# Tuning a minibinder against an alanine racemase domain protein

A phenylalanine in a target loop, ringed by greasy side chains from the binder, is the landmark of this site. The target is an alanine racemase C-terminal domain-containing protein from Bacillota, and its partner is an 85-residue helical minibinder.

Target sequence: MTGYMVQTERILDNFRLIKKRVGKTLIIPVLAGNAFGLGDVAVARMLAEAEGIRLFAVSRLEEAERLKSSLHGIDVLLTTPYTTEQDLEKIIRADIISSVGTNETAVRLSGIAARMGRKARVHLKFDTGCGRTGYLPEDATKAAQTLKFLDALAIEGTYTDLLGVKKEKKARIQYERFQQILRSFSREGLPYGMTHIVSTGGAMLFPWAKMDAVRVGEGLTGRLEIADKWGFKKVGRLVSYVSDIRWVPAGHTVSENGAVRIRKATKIAAVPVGYADGLFVGRKRGFALYGRRKAFCEIAGKRAQIIGQPGYTTTIIDVTDIECTPGDMASFDVSPFYVNPSVRRDYV

Starting binder: MSEFERKYREMVDEVGNDDDEEMQETLEELKEAIGKAGAEDALDDIKEIASKETFRALSDERKRYFIRDVANDVKNNPEDFPDEE

In silico complex, binder last:
Amino acid sequence: MTGYMVQTERILDNFRLIKKRVGKTLIIPVLAGNAFGLGDVAVARMLAEAEGIRLFAVSRLEEAERLKSSLHGIDVLLTTPYTTEQDLEKIIRADIISSVGTNETAVRLSGIAARMGRKARVHLKFDTGCGRTGYLPEDATKAAQTLKFLDALAIEGTYTDLLGVKKEKKARIQYERFQQILRSFSREGLPYGMTHIVSTGGAMLFPWAKMDAVRVGEGLTGRLEIADKWGFKKVGRLVSYVSDIRWVPAGHTVSENGAVRIRKATKIAAVPVGYADGLFVGRKRGFALYGRRKAFCEIAGKRAQIIGQPGYTTTIIDVTDIECTPGDMASFDVSPFYVNPSVRRDYV
Amino acid sequence: MSEFERKYREMVDEVGNDDDEEMQETLEELKEAIGKAGAEDALDDIKEIASKETFRALSDERKRYFIRDVANDVKNNPEDFPDEE
């Protein structure tokens, strides 16, 4: 049966690499997109138990609700601002930490919380250059002046996002804008809570921007946007099992739509996994020669060449020089982020 | 327009979301990596992959991550992507 094998020790190893890099700075795991395809509840439980993590971040309300209902004693920061009364009431009732980036939302959230007899926990979000959501830096004083009178808000943090990690000079400009925001709050006498700026890439490249906490998502997968100089481990393999093995003669066509013509007698294995599962592999060019570009999987502990492009649910493997039998495991290096959600995640 | 540029354009059209700034940067990195490695056939492969219904169902962010992963693979493993004459 096709599944996605998640190596839990590798997730912890990746987390600890970042922890070593950032020292005393807190790490807020980002579990958006079902923890980048790894499984949000499983990863949250693992990090809570093994590393004592109690604060996680997600981007969607349903993700926050799932985590809060599945684990005890944790907090969830919702990084996408929500504004409707129905959504804000759900956030307050579930004790979810929301992001606030306008005075209109701040006032509305405070009013709803007050009517419910509760405090709304928030992180203030500032737009220092991304142009998506958040207060503008020039509005920091006005924001502070308004926020200090919103008694039903509990300001627990303040944050911004870097536009990217490609150019340090741009990151420094955003950092300086963020520092000006914090100085404005200090001048107004308004506490701003825990501060955080960077994600995985920034945490590794820009230690000067780590502040009180860093937000780590892709780093848990070991599949980084930046060149890996630290020894991250790739997490996850798509797993299936050999169904059929047969010899095909020279001249026979194989693979999706018969795109590859076999040049010499070849032993082929069929594996019931394909692009329906998220296995996206380029086509080999040239019949009988397998083309100039090769892709591999592991089968029976050995590297085996994928013939042509995976089909919808079937991939053909060259096992001519490999002793394998039906039922042998085949595994493929595939990022969890584009593996079909219907594929079961198995934690090992 | 060169054959390389034609293939690149056809691939971009199939992938979509090329008006997003992050995707534009990712596509430029891919173009540079493929051009430098002489891996023109990868453009046809990406176009074919992007035509699959399960790829089309991915979010724009996941599509960008896929393109980024290919760019990194070409950059780090150019010998795996030869376009021999």

All structures and binding effects here are computed, and none has been checked by experiment. Each candidate adds mutations to the template, the best binder so far, and is compared with it.

## T54→A

Binder T54, in helix 4, hydrogen-bonds to the backbone of target Y275 and touches A276. What happens without its hydroxyl?

The candidate outperforms the starting design in silico and becomes the template. Alanine nestles against target Y275 and F280, suggesting that nonpolar contact matters more here than the hydrogen bond.

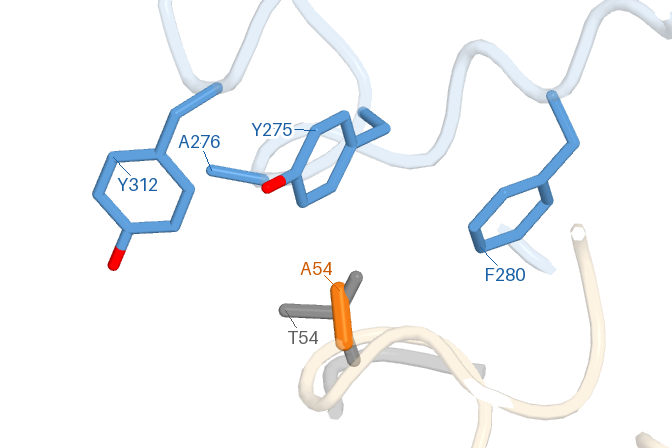
T54→A near target Y275, A276 and F280, with the old side chain gray, the new one orange and target residues blue. Throughout, dashed lines are the polar contacts of just the one model drawn; the text counts only contacts that most of the models share.

## E25→F + R62→E + R68→Y

In helix 2, binder E25 grazes target K166. In helix 5, R62 contacts target F337, while R68 forms a salt bridge with E218 and touches E225. Can all three charges change?

The candidate scores far below the template, with no reliable placement on the target. Losing the salt bridge may contribute, but the mutations cannot be separated.

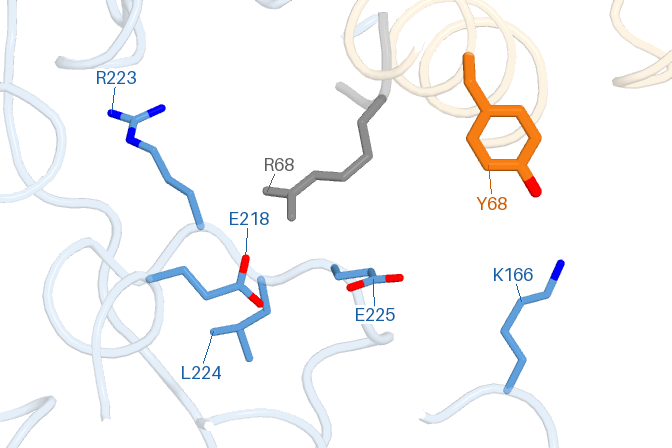
R68→Y, overlaid on the earlier pose, near target E218 and E225.

## K52→E + F66→W

Binder loop residue K52 lies against target Y275, and helix 5's F66 against F280 and Y338. How do a reversed charge and a larger ring fare?

The pair is predicted to weaken binding sharply, and no convincing complex emerges. Tryptophan may crowd the target's rings, though the glutamate could equally be responsible.

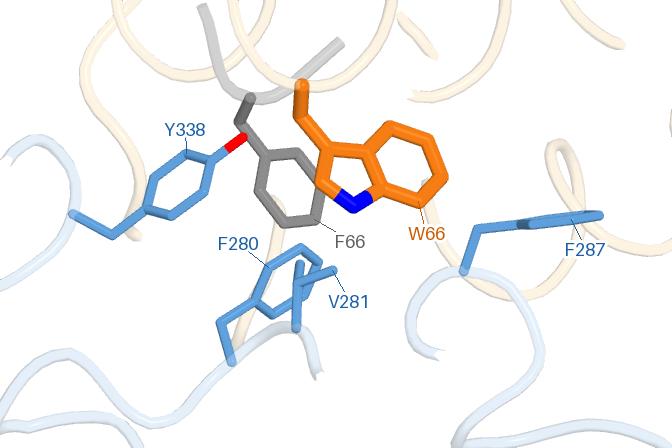
F66→W near target F280, F287 and Y338.

## E48→D + R62→Q + N76→R

Binder E48, in helix 3, pairs with target R283. R62 touches target F337 and hydrogen-bonds to its backbone, while N76, later in helix 5, has no consistent partner. What does this polar reshuffle do?

The modelled interaction gets stronger, and all three mutations enter the template. The binder repositions: D48 hydrogen-bonds to target Q309, Q62 keeps the F337 contacts, and R76 bonds to the backbone of E225 and I226. These new bonds may explain the gain, but no mutation earns individual credit.

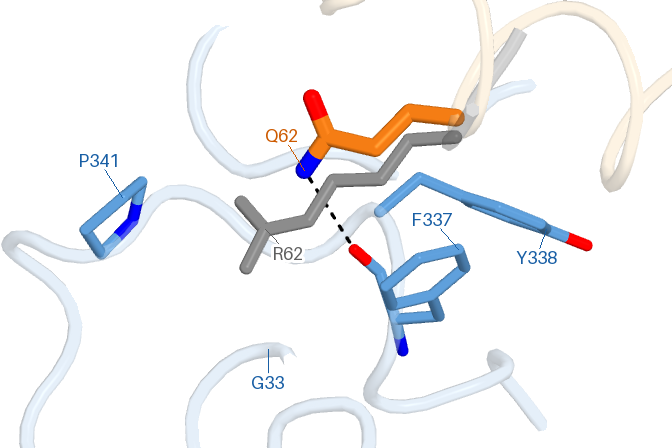
R62→Q near target F337 and Y338.

## P82→S

Binder P82, in the C-terminal tail, rests against target R292. Does its rigid ring matter?

Predicted binding is about the same, and the template stays. Serine finds no lasting partner, so the proline contact probably contributes little.

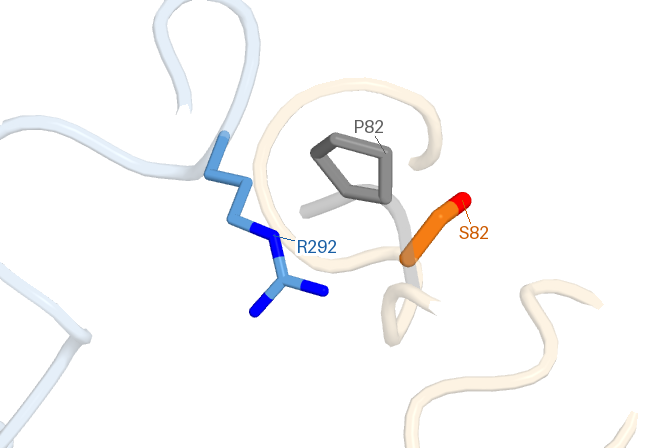
P82→S near target R292.

## N72→L

Binder N72, in helix 5, hydrogen-bonds to the backbone of target E225. What if it turns hydrophobic?

The candidate scores level with the template and is not adopted. Leucine only brushes target L224 and E225, suggesting that the lost bond is dispensable.

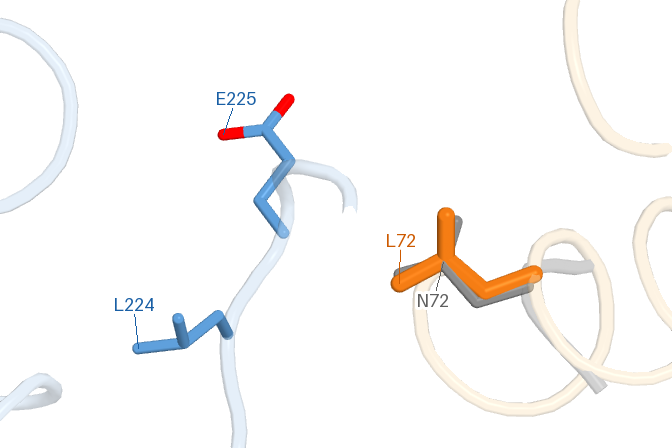
N72→L near target L224 and E225.

## A54→R

Binder A54 sits against target Y275, A276 and F280. Is there room for a long, charged side chain?

There seems to be, since predicted binding hardly moves, and alanine stays. Arginine keeps those neighbors, reaches target N340 and hydrogen-bonds to the Y338 backbone. Its stem may substitute for alanine's methyl group, but the extra contacts bring no evident gain.

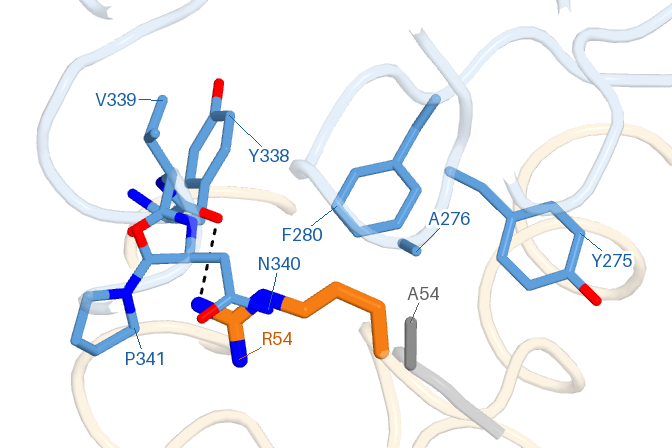
A54→R near target Y275, F280, Y338 and N340.

## L58→F + P82→S

Binder L58, in the loop before helix 5, touches target Y338, and P82 still meets R292. What does an aromatic ring do alongside the tail serine?

This candidate is more likely to bind, by the model, and becomes the template. F58 contacts both target F280 and Y338, and S82 makes a backbone hydrogen bond with R285. As the binder resettles, its Y65 and F66 gain contacts with target Y338. Since P82→S alone was neutral, the new ring probably drives the gain by filling out the aromatic cluster.

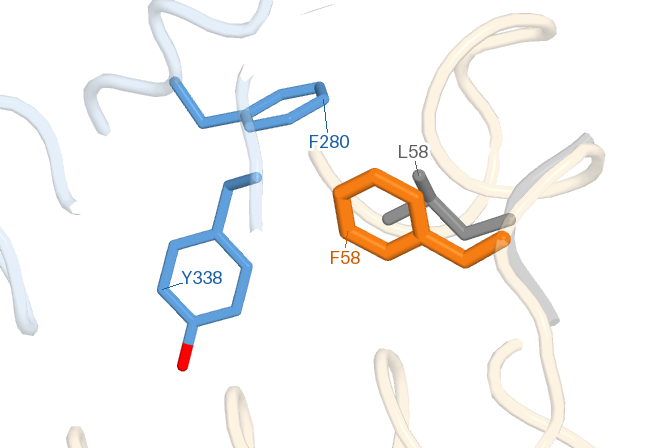
L58→F near target F280 and Y338.

## A54→S + Y65→Q + D73→F

Binder A54 touches target Y275 and F280. In helix 5, Y65 lies against target F36, F337 and Y338, and D73 against G291. Can polar and nonpolar groups be redistributed?

The candidate underperforms badly in silico. S54 bonds to the target's Y275 backbone, Q65 retains only F337, and F73 makes glancing contacts. Binder F66 also loses target F280, and R68 its salt bridge. A thinner aromatic cluster is a plausible cause.

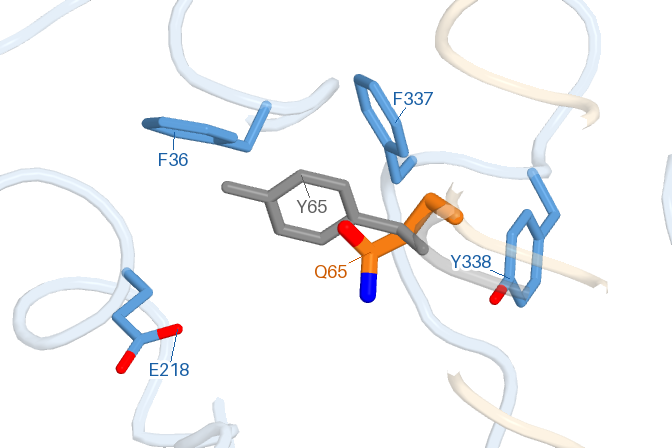
Y65→Q near target F36, F337 and Y338.

## Q62→L + Y65→N

Binder Q62 hydrogen-bonds to the backbone of target F337, whose ring Y65 also touches. What if 62 becomes greasy and 65 small and polar?

The modelled interaction gets much weaker, leaving no trustworthy pose. Leucine's side chain cannot hydrogen-bond and asparagine has no ring, so either could be at fault.

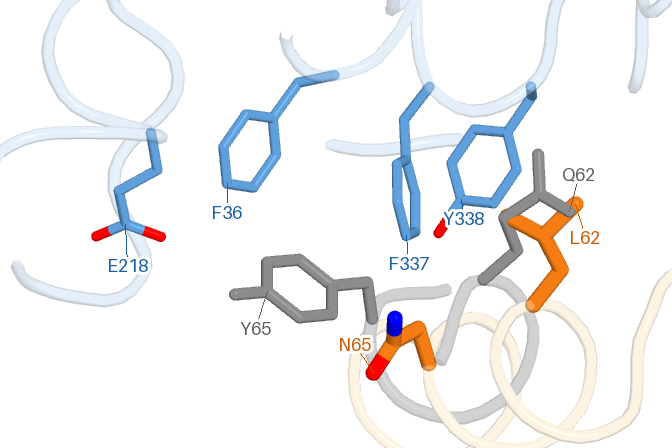
Q62→L + Y65→N near target F36, F337 and Y338.

## I49→Y

Binder I49, in helix 3, sits against target F280 and F287. Does another aromatic suit this spot?

The mutation is predicted to weaken binding. Tyrosine keeps target F280, reaches Q309 and bonds to the V281 backbone, but gives up F287. Binder D48 loses target Q309 and A54 loses F280, suggesting that the bulkier ring disturbs its neighbors.

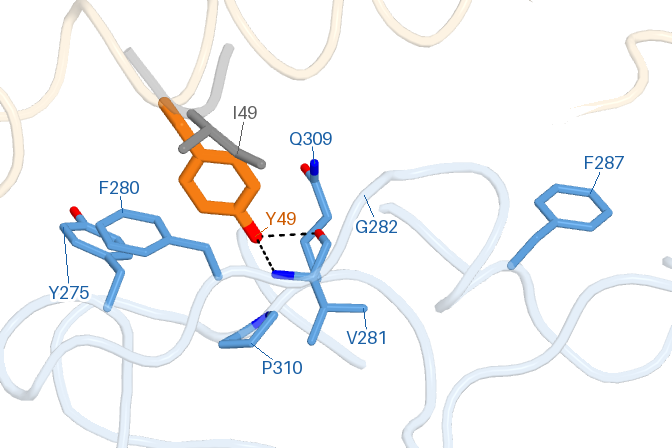
I49→Y near target F280, V281, F287 and Q309.

## K75→Q

Binder K75, in helix 5, lies near the similarly positive target K166. What does neutralizing it do?

The candidate is about as likely to bind, by the model, so lysine stays. Glutamine has no regular partner, and binder D41 loses some contact with target K284. Any repulsion between the lysines was probably mild.

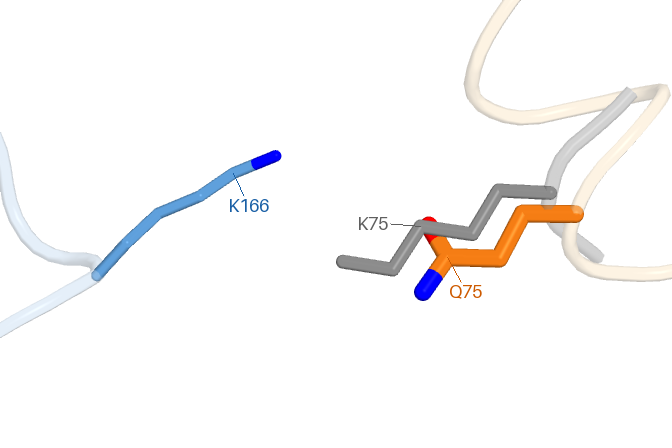
K75→Q near target K166.

## E84→Y

Binder E84, in the tail, only skims target R293. What would a ring do here?

Predicted binding is essentially unchanged, and the template stands. Tyrosine makes no persistent contact, so this position seems peripheral. Binder D41 loses its salt bridge with target K284 at no apparent cost.

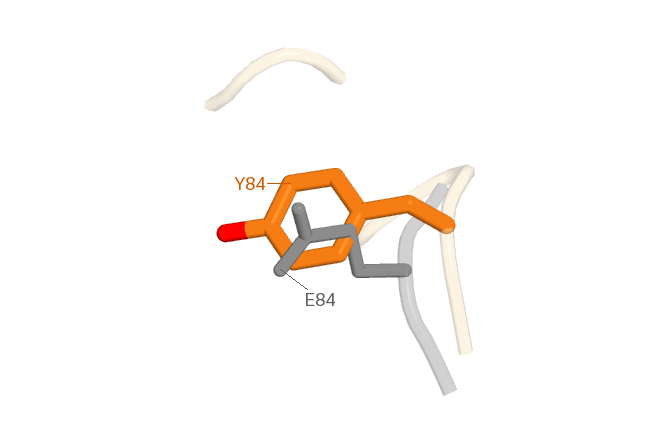
E84→Y, with no target residue close enough to draw.

## D45→N + D73→P

Binder D45, in helix 3, touches target G282 and F287 and holds R283 by a salt bridge and a hydrogen bond to its backbone. D73 meets target G291. Can both acids go?

The candidate is far less likely to bind, by the model, which cannot place it with confidence. Asparagine forfeits the charge and proline may distort helix 5; either could explain the drop.

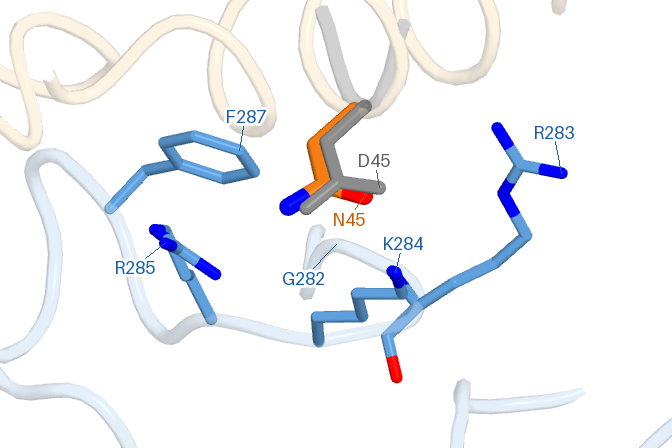
D45→N, overlaid on the earlier pose, near target G282, R283 and F287.

## D45→E + Y65→M

Binder D45 grips target R283, while Y65 spans F36, F337 and Y338. Will a longer acid and a flexible hydrophobe serve?

The pair scores below the template. E45 keeps target F287 but trades R283 for a salt bridge with R285. M65 retains target F36, F337 and a backbone bond with Y338, yet no longer packs against Y338. Both original shapes may matter.

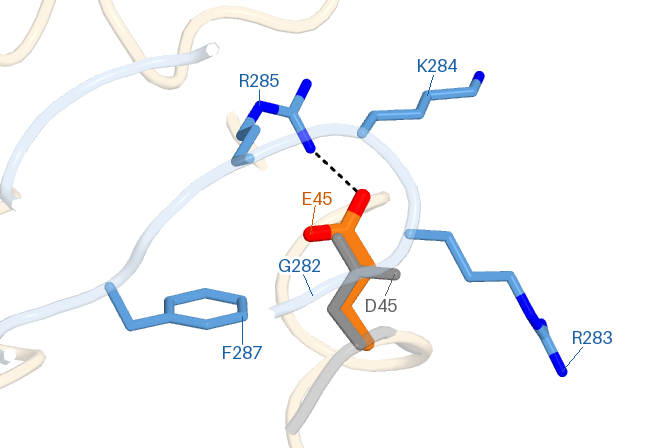
D45→E near target R283, R285 and F287.

## I49→L + K52→Y

Binder I49 contacts target F280 and F287, and K52 lies along Y275. How do an isomer and a new ring fit?

The modelled interaction weakens greatly. The binder moves, and L49 leaves both phenylalanines for target V281. Y52 touches target Y275 and F280 and bonds to Q309, which binder D48 loses. The tyrosine may displace its neighbors, or leucine may branch in the wrong place.

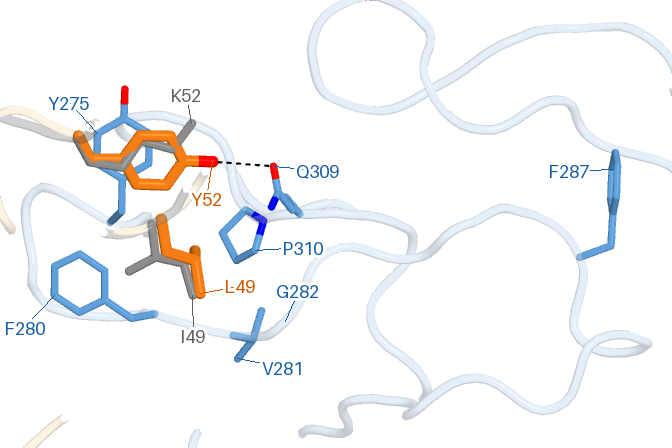
I49→L + K52→Y near target Y275, F280, V281 and Q309.

## What this target wants

The best design carries E48→D + T54→A + L58→F + R62→Q + N76→R + P82→S and far outperforms the start in silico, with a confidently modelled interface.

Final binder: MSEFERKYREMVDEVGNDDDEEMQETLEELKEAIGKAGAEDALDDIKDIASKEAFRAFSDEQKRYFIRDVANDVKRNPEDFSDEE

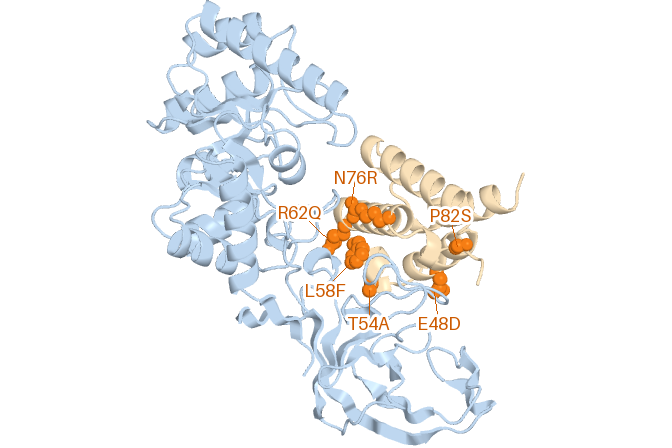
The final complex, with the target pale blue, the binder pale orange and mutated side chains as orange spheres.

The predictions favor a fitted hydrophobic core against target Y275, F280, F287, F337 and Y338. The binder supplies isoleucine at 49, aromatic rings at 55, 58, 65 and 66, and alanine at 54, where arginine is also tolerated.

Around that core, the favored design matches polar partners. Binder D45 pairs with target R283 and R68 with E218, D48 bonds to Q309, and Q62 and R76 bond to the target's backbone. Binder positions 72, 75, 82 and 84 appear forgiving.

The predictions argue against tyrosine at binder position 49. They also caution against replacing D45, K52, Y65, F66 or R68, although those changed only alongside other mutations. Throughout, new contacts appear most useful when they leave the existing core intact.